Mutating a nanobody against a Streptomyces MarR family regulator

The target is a MarR family transcriptional regulator from Streptomyces.

Target sequence: MTGSASSQRAALENAVRLYGGYWDTVRGLHTLRDAGHEPQQKHTRRILRGLANDGLLVKVEDRPVRYRAVRTD

Starting nanobody, numbered sequentially rather than by an antibody scheme: EVQLVESGGGVVQPGGSLRLSCAASGFTVSREDLAWYRQAAGIERELIASILSRGSIFYVDSVKGRFTISRDNSENTMYLQMNSLRAEDTGLYYCARSNWFTEPRMYWGQGTLVTVSS

The predicted pose of the binder on its target:
Amino acid sequence: MTGSASSQRAALENAVRLYGGYWDTVRGLHTLRDAGHEPQQKHTRRILRGLANDGLLVKVEDRPVRYRAVRTD
Amino acid sequence: EVQLVESGGGVVQPGGSLRLSCAASGFTVSREDLAWYRQAAGIERELIASILSRGSIFYVDSVKGRFTISRDNSENTMYLQMNSLRAEDTGLYYCARSNWFTEPRMYWGQGTLVTVSS
Repeated sequence: MTGSASSQRAALENAVRLYGGYWDTVRGLHTLRDAGHEPQQKHTRRILRGLANDGLLVKVEDRPVRYRAVRTD
Repeated sequence: EVQLVESGGGVVQPGGSLRLSCAASGFTVSREDLAWYRQAAGIERELIASILSRGSIFYVDSVKGRFTISRDNSENTMYLQMNSLRAEDTGLYYCARSNWFTEPRMYWGQGTLVTVSS
């Protein structure tokens, strides 16, 4: 079984892979709520940073942070 | 040219209210994803509320129930109604526009100052 945090990470990872484009905390929060979660800003930022550390996102702006999805074609 | 101009800031006592405005030009507010951020002294800008073109709204927990984000197409303006203000709400308030598909940059206003003090 996966926990709630694992579920939110999985949902956001799937959306990043599926839709690509640019990602910030606003997009992350709305994406998770659309998927039926109750996200918090701090946790959403942590997920996005984790996706970047895993090579799925690349930081393109800071303060506030924005990412670009890595194309894997 | 895309421009965003905030107004409505001022000095209020705790428990008071203010309404901030974000007047837009160069785009239509109802067709874009918009947000309010605030910046306290010595701290990075933080998201406080957002409204997407499709009408979806998010508030961070610290303002939920006290702040209301809205927009008015006839005025091409986004608003932030702030009630039950607290000292920790003090800061420079920015409106912003983001595009997640084609443009890497956010567009920002110059900010309007809100001071909550007794």

All structures and changes in binding described here are computed predictions, not laboratory measurements.

Step 1. The binder's CDR3 loop is mutated from glutamate 103 to aspartate. The backbone of Glu103 hydrogen-bonds to target Arg66. How does the variant fare against the starting design, the first incumbent?

Prediction: About equally, so the incumbent stays. Asp103 keeps the negative charge but only grazes Arg66, which suggests that this backbone bond is dispensable.

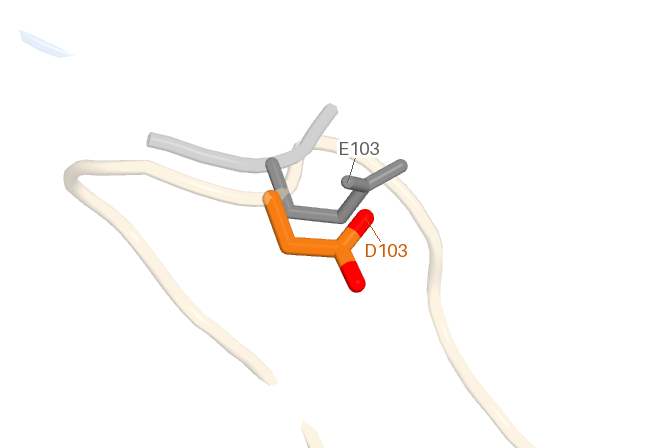
Glutamate 103 to aspartate, with the old side chain gray and the new one orange; target residues, blue in close-ups, are too distant to be drawn here. Here and below, any dashes link polar atoms that lie close in one sampled model; only those that persist from model to model count as bonds in the text.

Step 2. In CDR3, the mutation is tryptophan 100 to serine. Trp100 shares a backbone hydrogen bond with target Tyr22, hydrogen-bonds to Asp24 and lies against Asp24, Val26 and Arg27. Is this an improvement?

Prediction: No; modelled binding is neither better nor worse, and tryptophan stays. Ser100 merely brushes target Tyr22, and binder Val60 leaves target Gln41. The contacts do not explain why these losses cost so little.

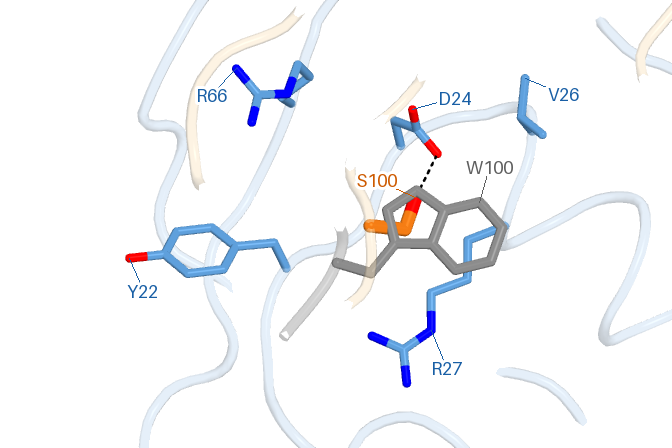
Tryptophan 100 to serine, with target Tyr22, Asp24, Val26, Arg27 and Arg66.

Step 3. Two CDR2 mutations come together: serine 56 to proline and isoleucine 57 to glutamate. Ser56 hydrogen-bonds to target His30 and Arg33, and the Ile57 backbone to Arg33. What does the pair do to affinity?

Prediction: It lowers the expected affinity and is dropped. The variant cannot be placed reliably on the target, so its contacts are unknown. Proline may distort the backbone facing Arg33, but either mutation could be responsible.

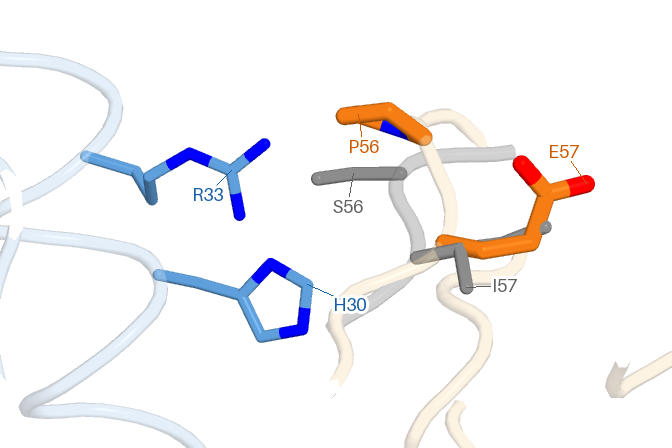
Serine 56 to proline and isoleucine 57 to glutamate, with target His30 and Arg33.

Step 4. Also in CDR2, serine 50 to arginine is paired with serine 56 to glycine. Ser50 rests against target Val26, both serines hydrogen-bond to target His30, and Ser56 also bonds to Arg33. How does this variant compare with the incumbent?

Prediction: It fares far worse and is discarded, with no dependable bound arrangement. A long, charged arginine may not fit where serine did, although the pairing hides each mutation's share.

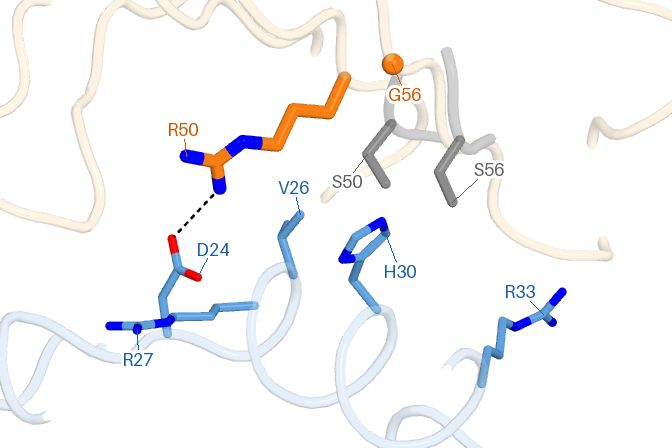
Serine 50 to arginine and serine 56 to glycine, with target Asp24, Val26, Arg27, His30 and Arg33.

Step 5. CDR3 is mutated from serine 98 to leucine. Ser98 hydrogen-bonds to target Asp24 and Arg66. Does binding improve?

Prediction: Yes, computed binding improves, and the variant becomes the incumbent. Leu98 gives up both hydrogen bonds and settles against target Val26, while binder Ser50 loses its contact there. Covering a nonpolar valine with another nonpolar side chain is probably worth more than polar bonds that must compete with water.

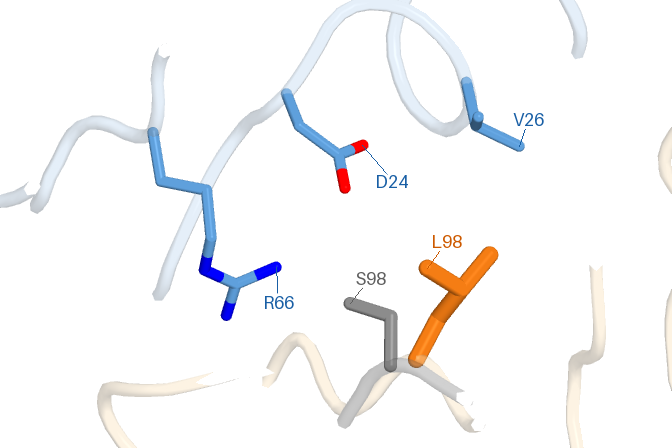
Serine 98 to leucine, with target Asp24, Val26 and Arg66.

Step 6. This step combines threonine 102 to valine and methionine 106 to threonine, both in CDR3. Thr102 has no consistent target contact, while Met106 leans on target Arg66. What happens to affinity?

Prediction: Modelled affinity rises, and both mutations join Leu98 in the incumbent. Val102 lightly touches target Tyr22, and Thr106 just reaches target Glu61 and Arg66. Such faint contacts do not explain the gain, and neither mutation can be credited alone.

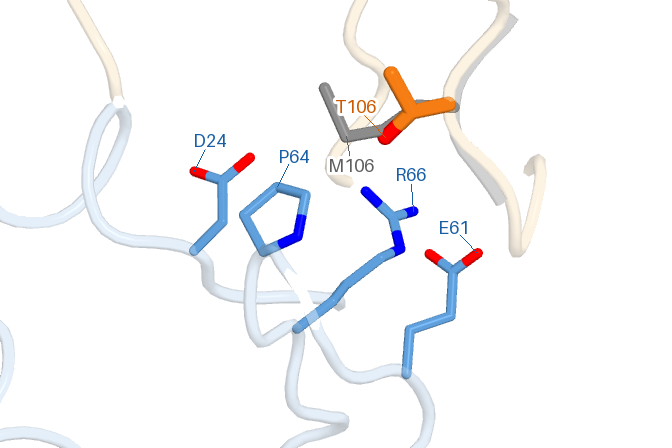
Methionine 106 to threonine, with target Asp24, Glu61, Pro64 and Arg66.

Step 7. The mutation is arginine 105 to lysine, at a CDR3 position that skims target Glu61 and Arg66. How does the variant fare?

Prediction: About as well as the incumbent, which keeps its arginine. Lys105 makes the same marginal contacts, so either positive side chain appears acceptable at this edge of the interface.

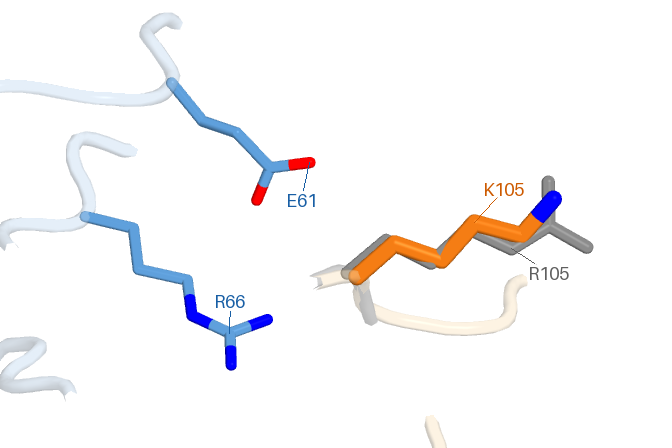
Arginine 105 to lysine, with target Glu61 and Arg66.

Step 8. CDR3 is mutated from tryptophan 100 to valine. In this incumbent, Trp100 hydrogen-bonds to target Tyr22 and Asp24 and lies against both, as well as Val26 and Arg27. Is the variant an improvement?

Prediction: No, it is a large regression, and tryptophan stays. Val100 only grazes target Tyr22 and Arg66. Binder Thr106 gains a hydrogen bond to Arg66, but binder Glu44 and Phe58 lose their packing against target Arg63 and Arg33, respectively. Losing the broad ring may matter, yet serine is tolerated in step 2, so size alone is not the explanation.

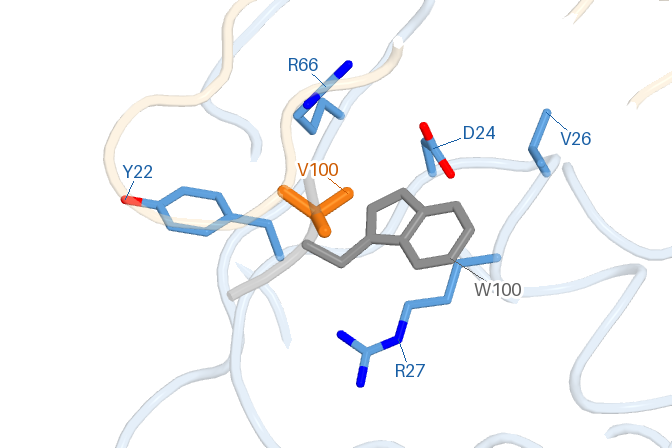
Tryptophan 100 to valine, with target Tyr22, Asp24, Val26, Arg27 and Arg66.

Step 9. Arginine 54 to histidine in CDR2 accompanies tryptophan 100 to leucine in CDR3. Arg54 forms a salt bridge with target Asp34, and Trp100 spans target Tyr22, Asp24, Val26 and Arg27. What does this do to affinity?

Prediction: It lowers computed affinity, and neither mutation is kept. His54 finds no lasting partner, and Leu100 merely brushes target Tyr22 and Arg66. Binder Leu98 and Thr106 gain hydrogen bonds to Arg66, and Thr106 another to target Glu61, but binder Asn99 loses its bond to Arg66, and Glu44 and Phe58 lose the same packing as in step 8. The missing salt bridge, the missing ring or both could account for the decline.

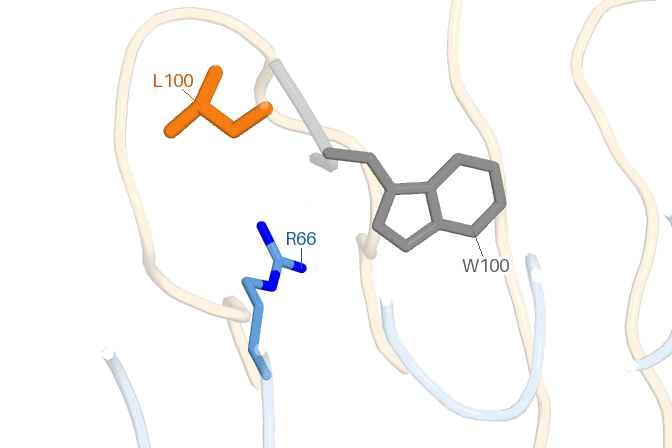
Tryptophan 100 to leucine, with the old binder laid onto the new pose beside target Arg66.

Step 10. In CDR3, the mutation is proline 104 to glutamate. Pro104 sits against target Tyr22, and its backbone hydrogen-bonds to target Arg66. How does the variant compare with the incumbent?

Prediction: It fares better and becomes the incumbent. Glu104 keeps the backbone bond but not the Tyr22 contact. Binder Thr106 now hydrogen-bonds to target Glu61 through both backbone and side chain, and binder Val60 meets target Gln41. Removing proline's constraint may let the loop settle, and a negative charge may suit the neighborhood of Arg66.

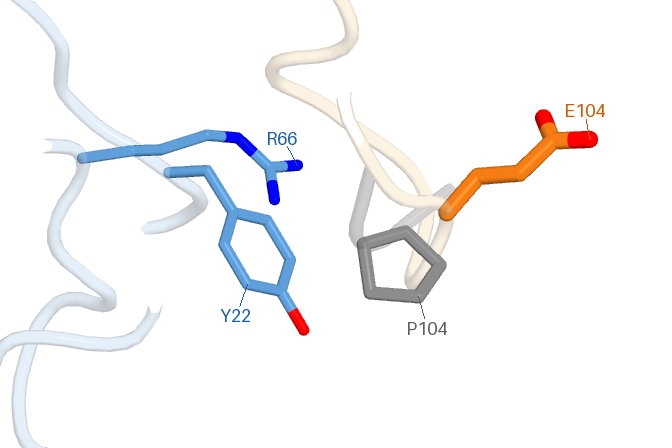
Proline 104 to glutamate, with target Tyr22 and Arg66.

Step 11. CDR3 is mutated from tryptophan 100 to glycine. Trp100 still bonds to target Tyr22 and Asp24 and covers Asp24, Val26 and Arg27. Does binding improve?

Prediction: No, modelled binding is far worse, and the incumbent stands. Gly100 has only a faint contact with target Tyr22, against which binder Glu104 now packs in place of Glu103. Glycine removes the ring and may loosen the loop. Given step 2, reliance on tryptophan may have developed as the surrounding CDR3 changed.

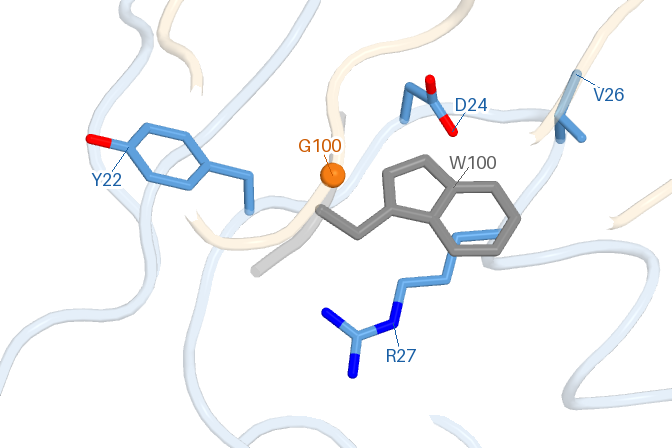
Tryptophan 100 to glycine, with target Tyr22, Asp24, Val26 and Arg27.

Step 12. CDR2 receives serine 50 to histidine and serine 56 to tyrosine. In this incumbent, Ser50 touches target Val26 and hydrogen-bonds to His30, while Ser56 bonds to target His30 and Arg33. What is the effect on affinity?

Prediction: Expected affinity falls sharply, and both serines stay. No trustworthy placement on the target emerges. As in step 4, a larger residue at position 50 accompanies a large loss, which hints at crowding near His30, but both steps also alter position 56.

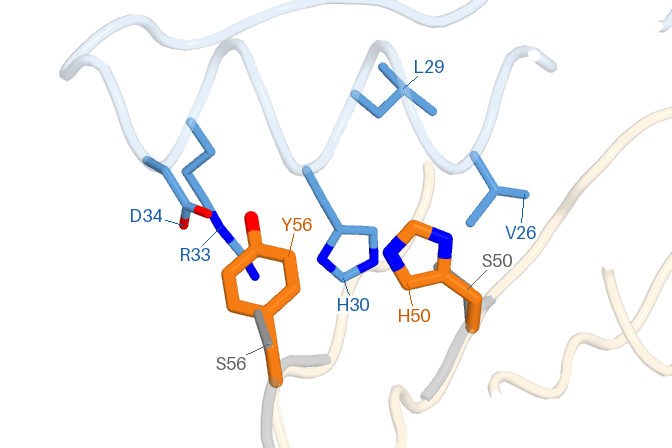
Serine 50 to histidine and serine 56 to tyrosine, laid onto the earlier design's pose, with target Val26, Leu29, His30, Arg33 and Asp34.

Step 13. The mutation is serine 56 to alanine, at the CDR2 position that hydrogen-bonds to target His30 and Arg33. How does this variant fare?

Prediction: About equally, so serine remains. Ala56 loses both bonds and scarcely reaches His30. The hydroxyl therefore seems to add little, and its removal alone is unlikely to explain steps 3, 4 and 12.

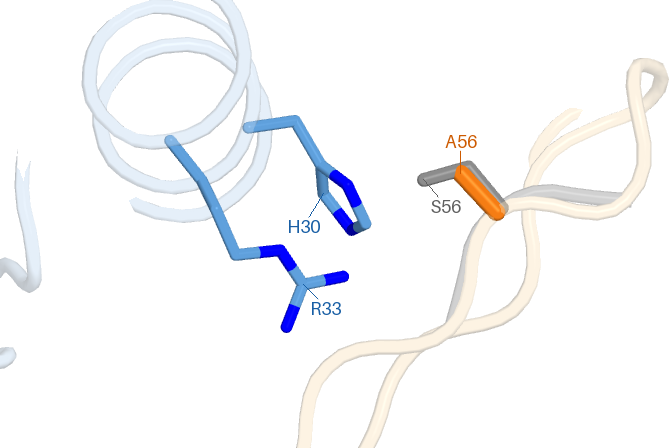
Serine 56 to alanine, with target His30 and Arg33.

Step 14. CDR3 is mutated from phenylalanine 101 to asparagine. Phe101 lies against target Arg27. Is this an improvement?

Prediction: No, it is a regression, and the incumbent is unchanged. Asn101 leaves Arg27 and only skims target Tyr22. An aromatic ring offers arginine a broad surface to rest on, which a small amide probably cannot supply.

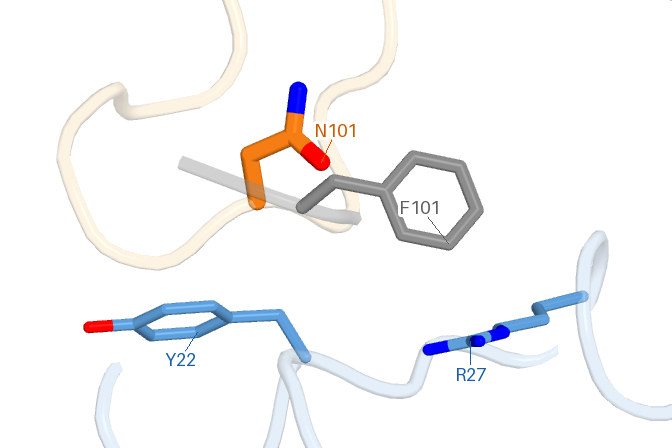
Phenylalanine 101 to asparagine, with target Tyr22 and Arg27.

Step 15. At the same position, the mutation is phenylalanine 101 to threonine, again replacing the ring beside target Arg27. What does it do to affinity?

Prediction: It lowers modelled affinity, and phenylalanine stays. Thr101 likewise makes just a glancing contact with target Tyr22. Two differently shaped small polar residues give the same result, supporting the inference that packing against Arg27 matters.

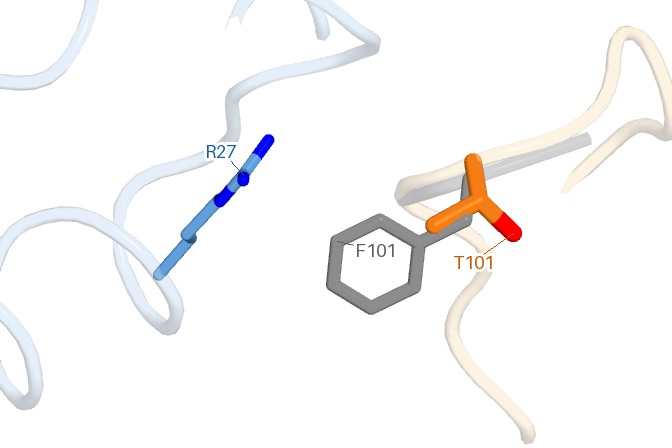
Phenylalanine 101 to threonine, with target Arg27.

Step 16. Isoleucine 57 to valine in CDR2 comes with glutamate 104 to glycine in CDR3. The old residues' backbones hydrogen-bond to target Arg33 and Arg66, respectively. How does the pair fare against the incumbent?

Prediction: It fares worse and is dropped. Both backbone bonds survive, but binder Leu47 and Val60 lose contacts with target Gln41, and binder Glu103 no longer rests on target Tyr22. A more flexible CDR3 or a smaller side chain at 57 might shift the binder; the two effects cannot be separated.

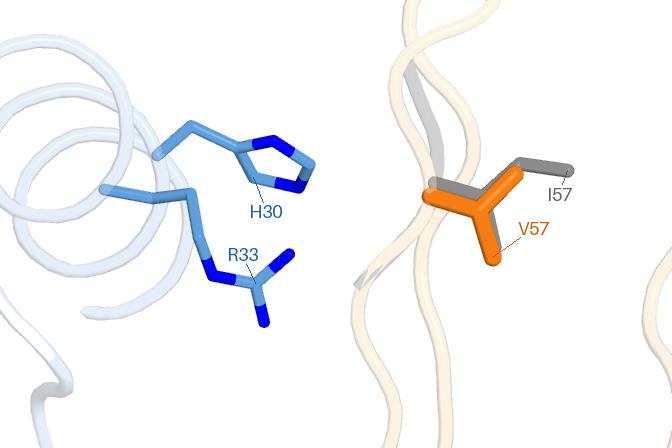
Isoleucine 57 to valine, with target His30 and Arg33.

Step 17. In CDR3, the mutation is leucine 98 to asparagine. Leu98 sits against target Val26. Does binding improve?

Prediction: No, computed binding is far worse, and leucine stays. Asn98 trades the Val26 contact for a hydrogen bond to target Asp24. Binder Arg45 gains a bond to the backbone of target Arg63, while binder Phe101 comes off target Arg27. Serine and asparagine both bond to Asp24 and both trail leucine, so this site appears to prefer nonpolar packing.

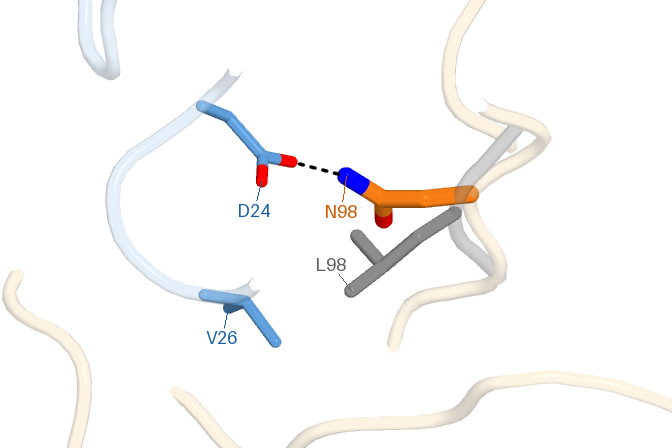
Leucine 98 to asparagine, with target Asp24 and Val26.

Step 18. CDR2 is mutated from phenylalanine 58 to histidine. Phe58 rests on Leu29 and His30 in a target helix. What happens to affinity?

Prediction: Expected affinity drops steeply, and phenylalanine stays. His58 touches the same two residues, but binder Ser56 loses its bond to target Arg33, and binder Leu47 and Val60 lose their contacts with target Gln41. The smaller, more polar ring probably seats this face of the binder less well.

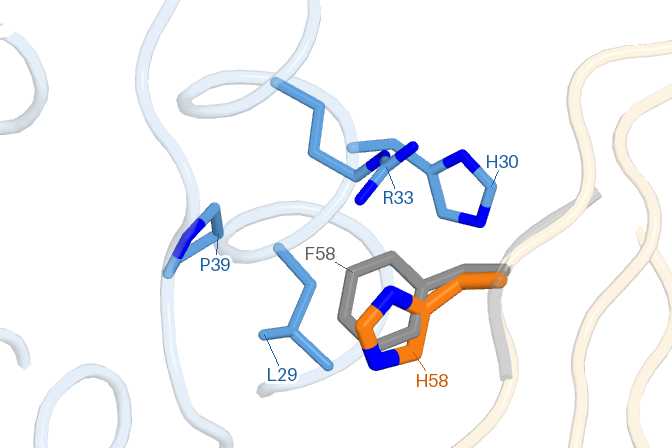
Phenylalanine 58 to histidine, with target Leu29, His30, Arg33 and Pro39.

The best design overall is the incumbent from step 10, carrying serine 98 to leucine, threonine 102 to valine, proline 104 to glutamate and methionine 106 to threonine. It is predicted to bind far better than the start, with a confidently modelled interface.

Final sequence: EVQLVESGGGVVQPGGSLRLSCAASGFTVSREDLAWYRQAAGIERELIASILSRGSIFYVDSVKGRFTISRDNSENTMYLQMNSLRAEDTGLYYCARLNWFVEERTYWGQGTLVTVSS

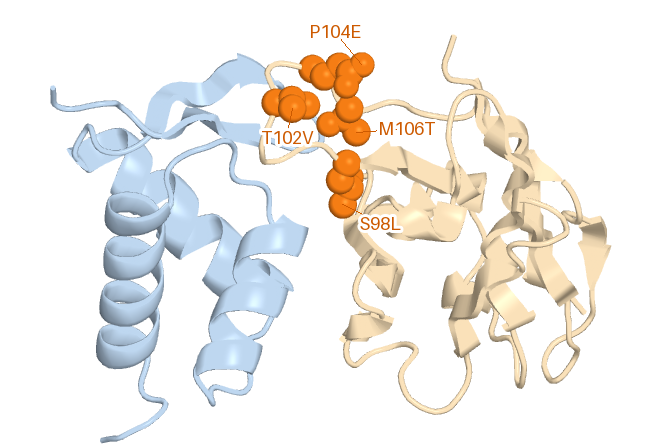
The whole final complex, with the target pale blue, the binder pale orange and the side chains that differ from the start as orange spheres.

Against this target, the predictions favor nonpolar and aromatic side chains along the helix bearing Val26, Arg27, Leu29 and His30. On the binder, that means leucine at 98 against target Val26, phenylalanine at 101 against Arg27 and phenylalanine at 58 against Leu29 and His30. In the improved loop, it also means tryptophan at 100, across target Asp24, Val26 and Arg27.

Further along CDR3, the predictions favor glutamate over proline at 104, and Val102 and Thr106 as a pair. Binder Asn99 and Glu104 hold target Arg66 through their backbones, and Thr106 bonds to target Glu61. Around these sit salt bridges from binder Arg54 to target Asp34 and from binder Glu44 to target Arg63, plus framework contacts with target Gln40, Gln41 and Pro64, none of them tested alone.

Conservative mutations at binder positions 56, 103 and 105 make little predicted difference. The changes to avoid are polar replacements at 58, 98 and 101, smaller residues at 100 in the improved loop and, on the evidence of paired mutations only, bulky or backbone-altering changes around 50, 56 and 57. Where nonpolar packing competes with an extra hydrogen bond, as at 98, the predictions favor the packing.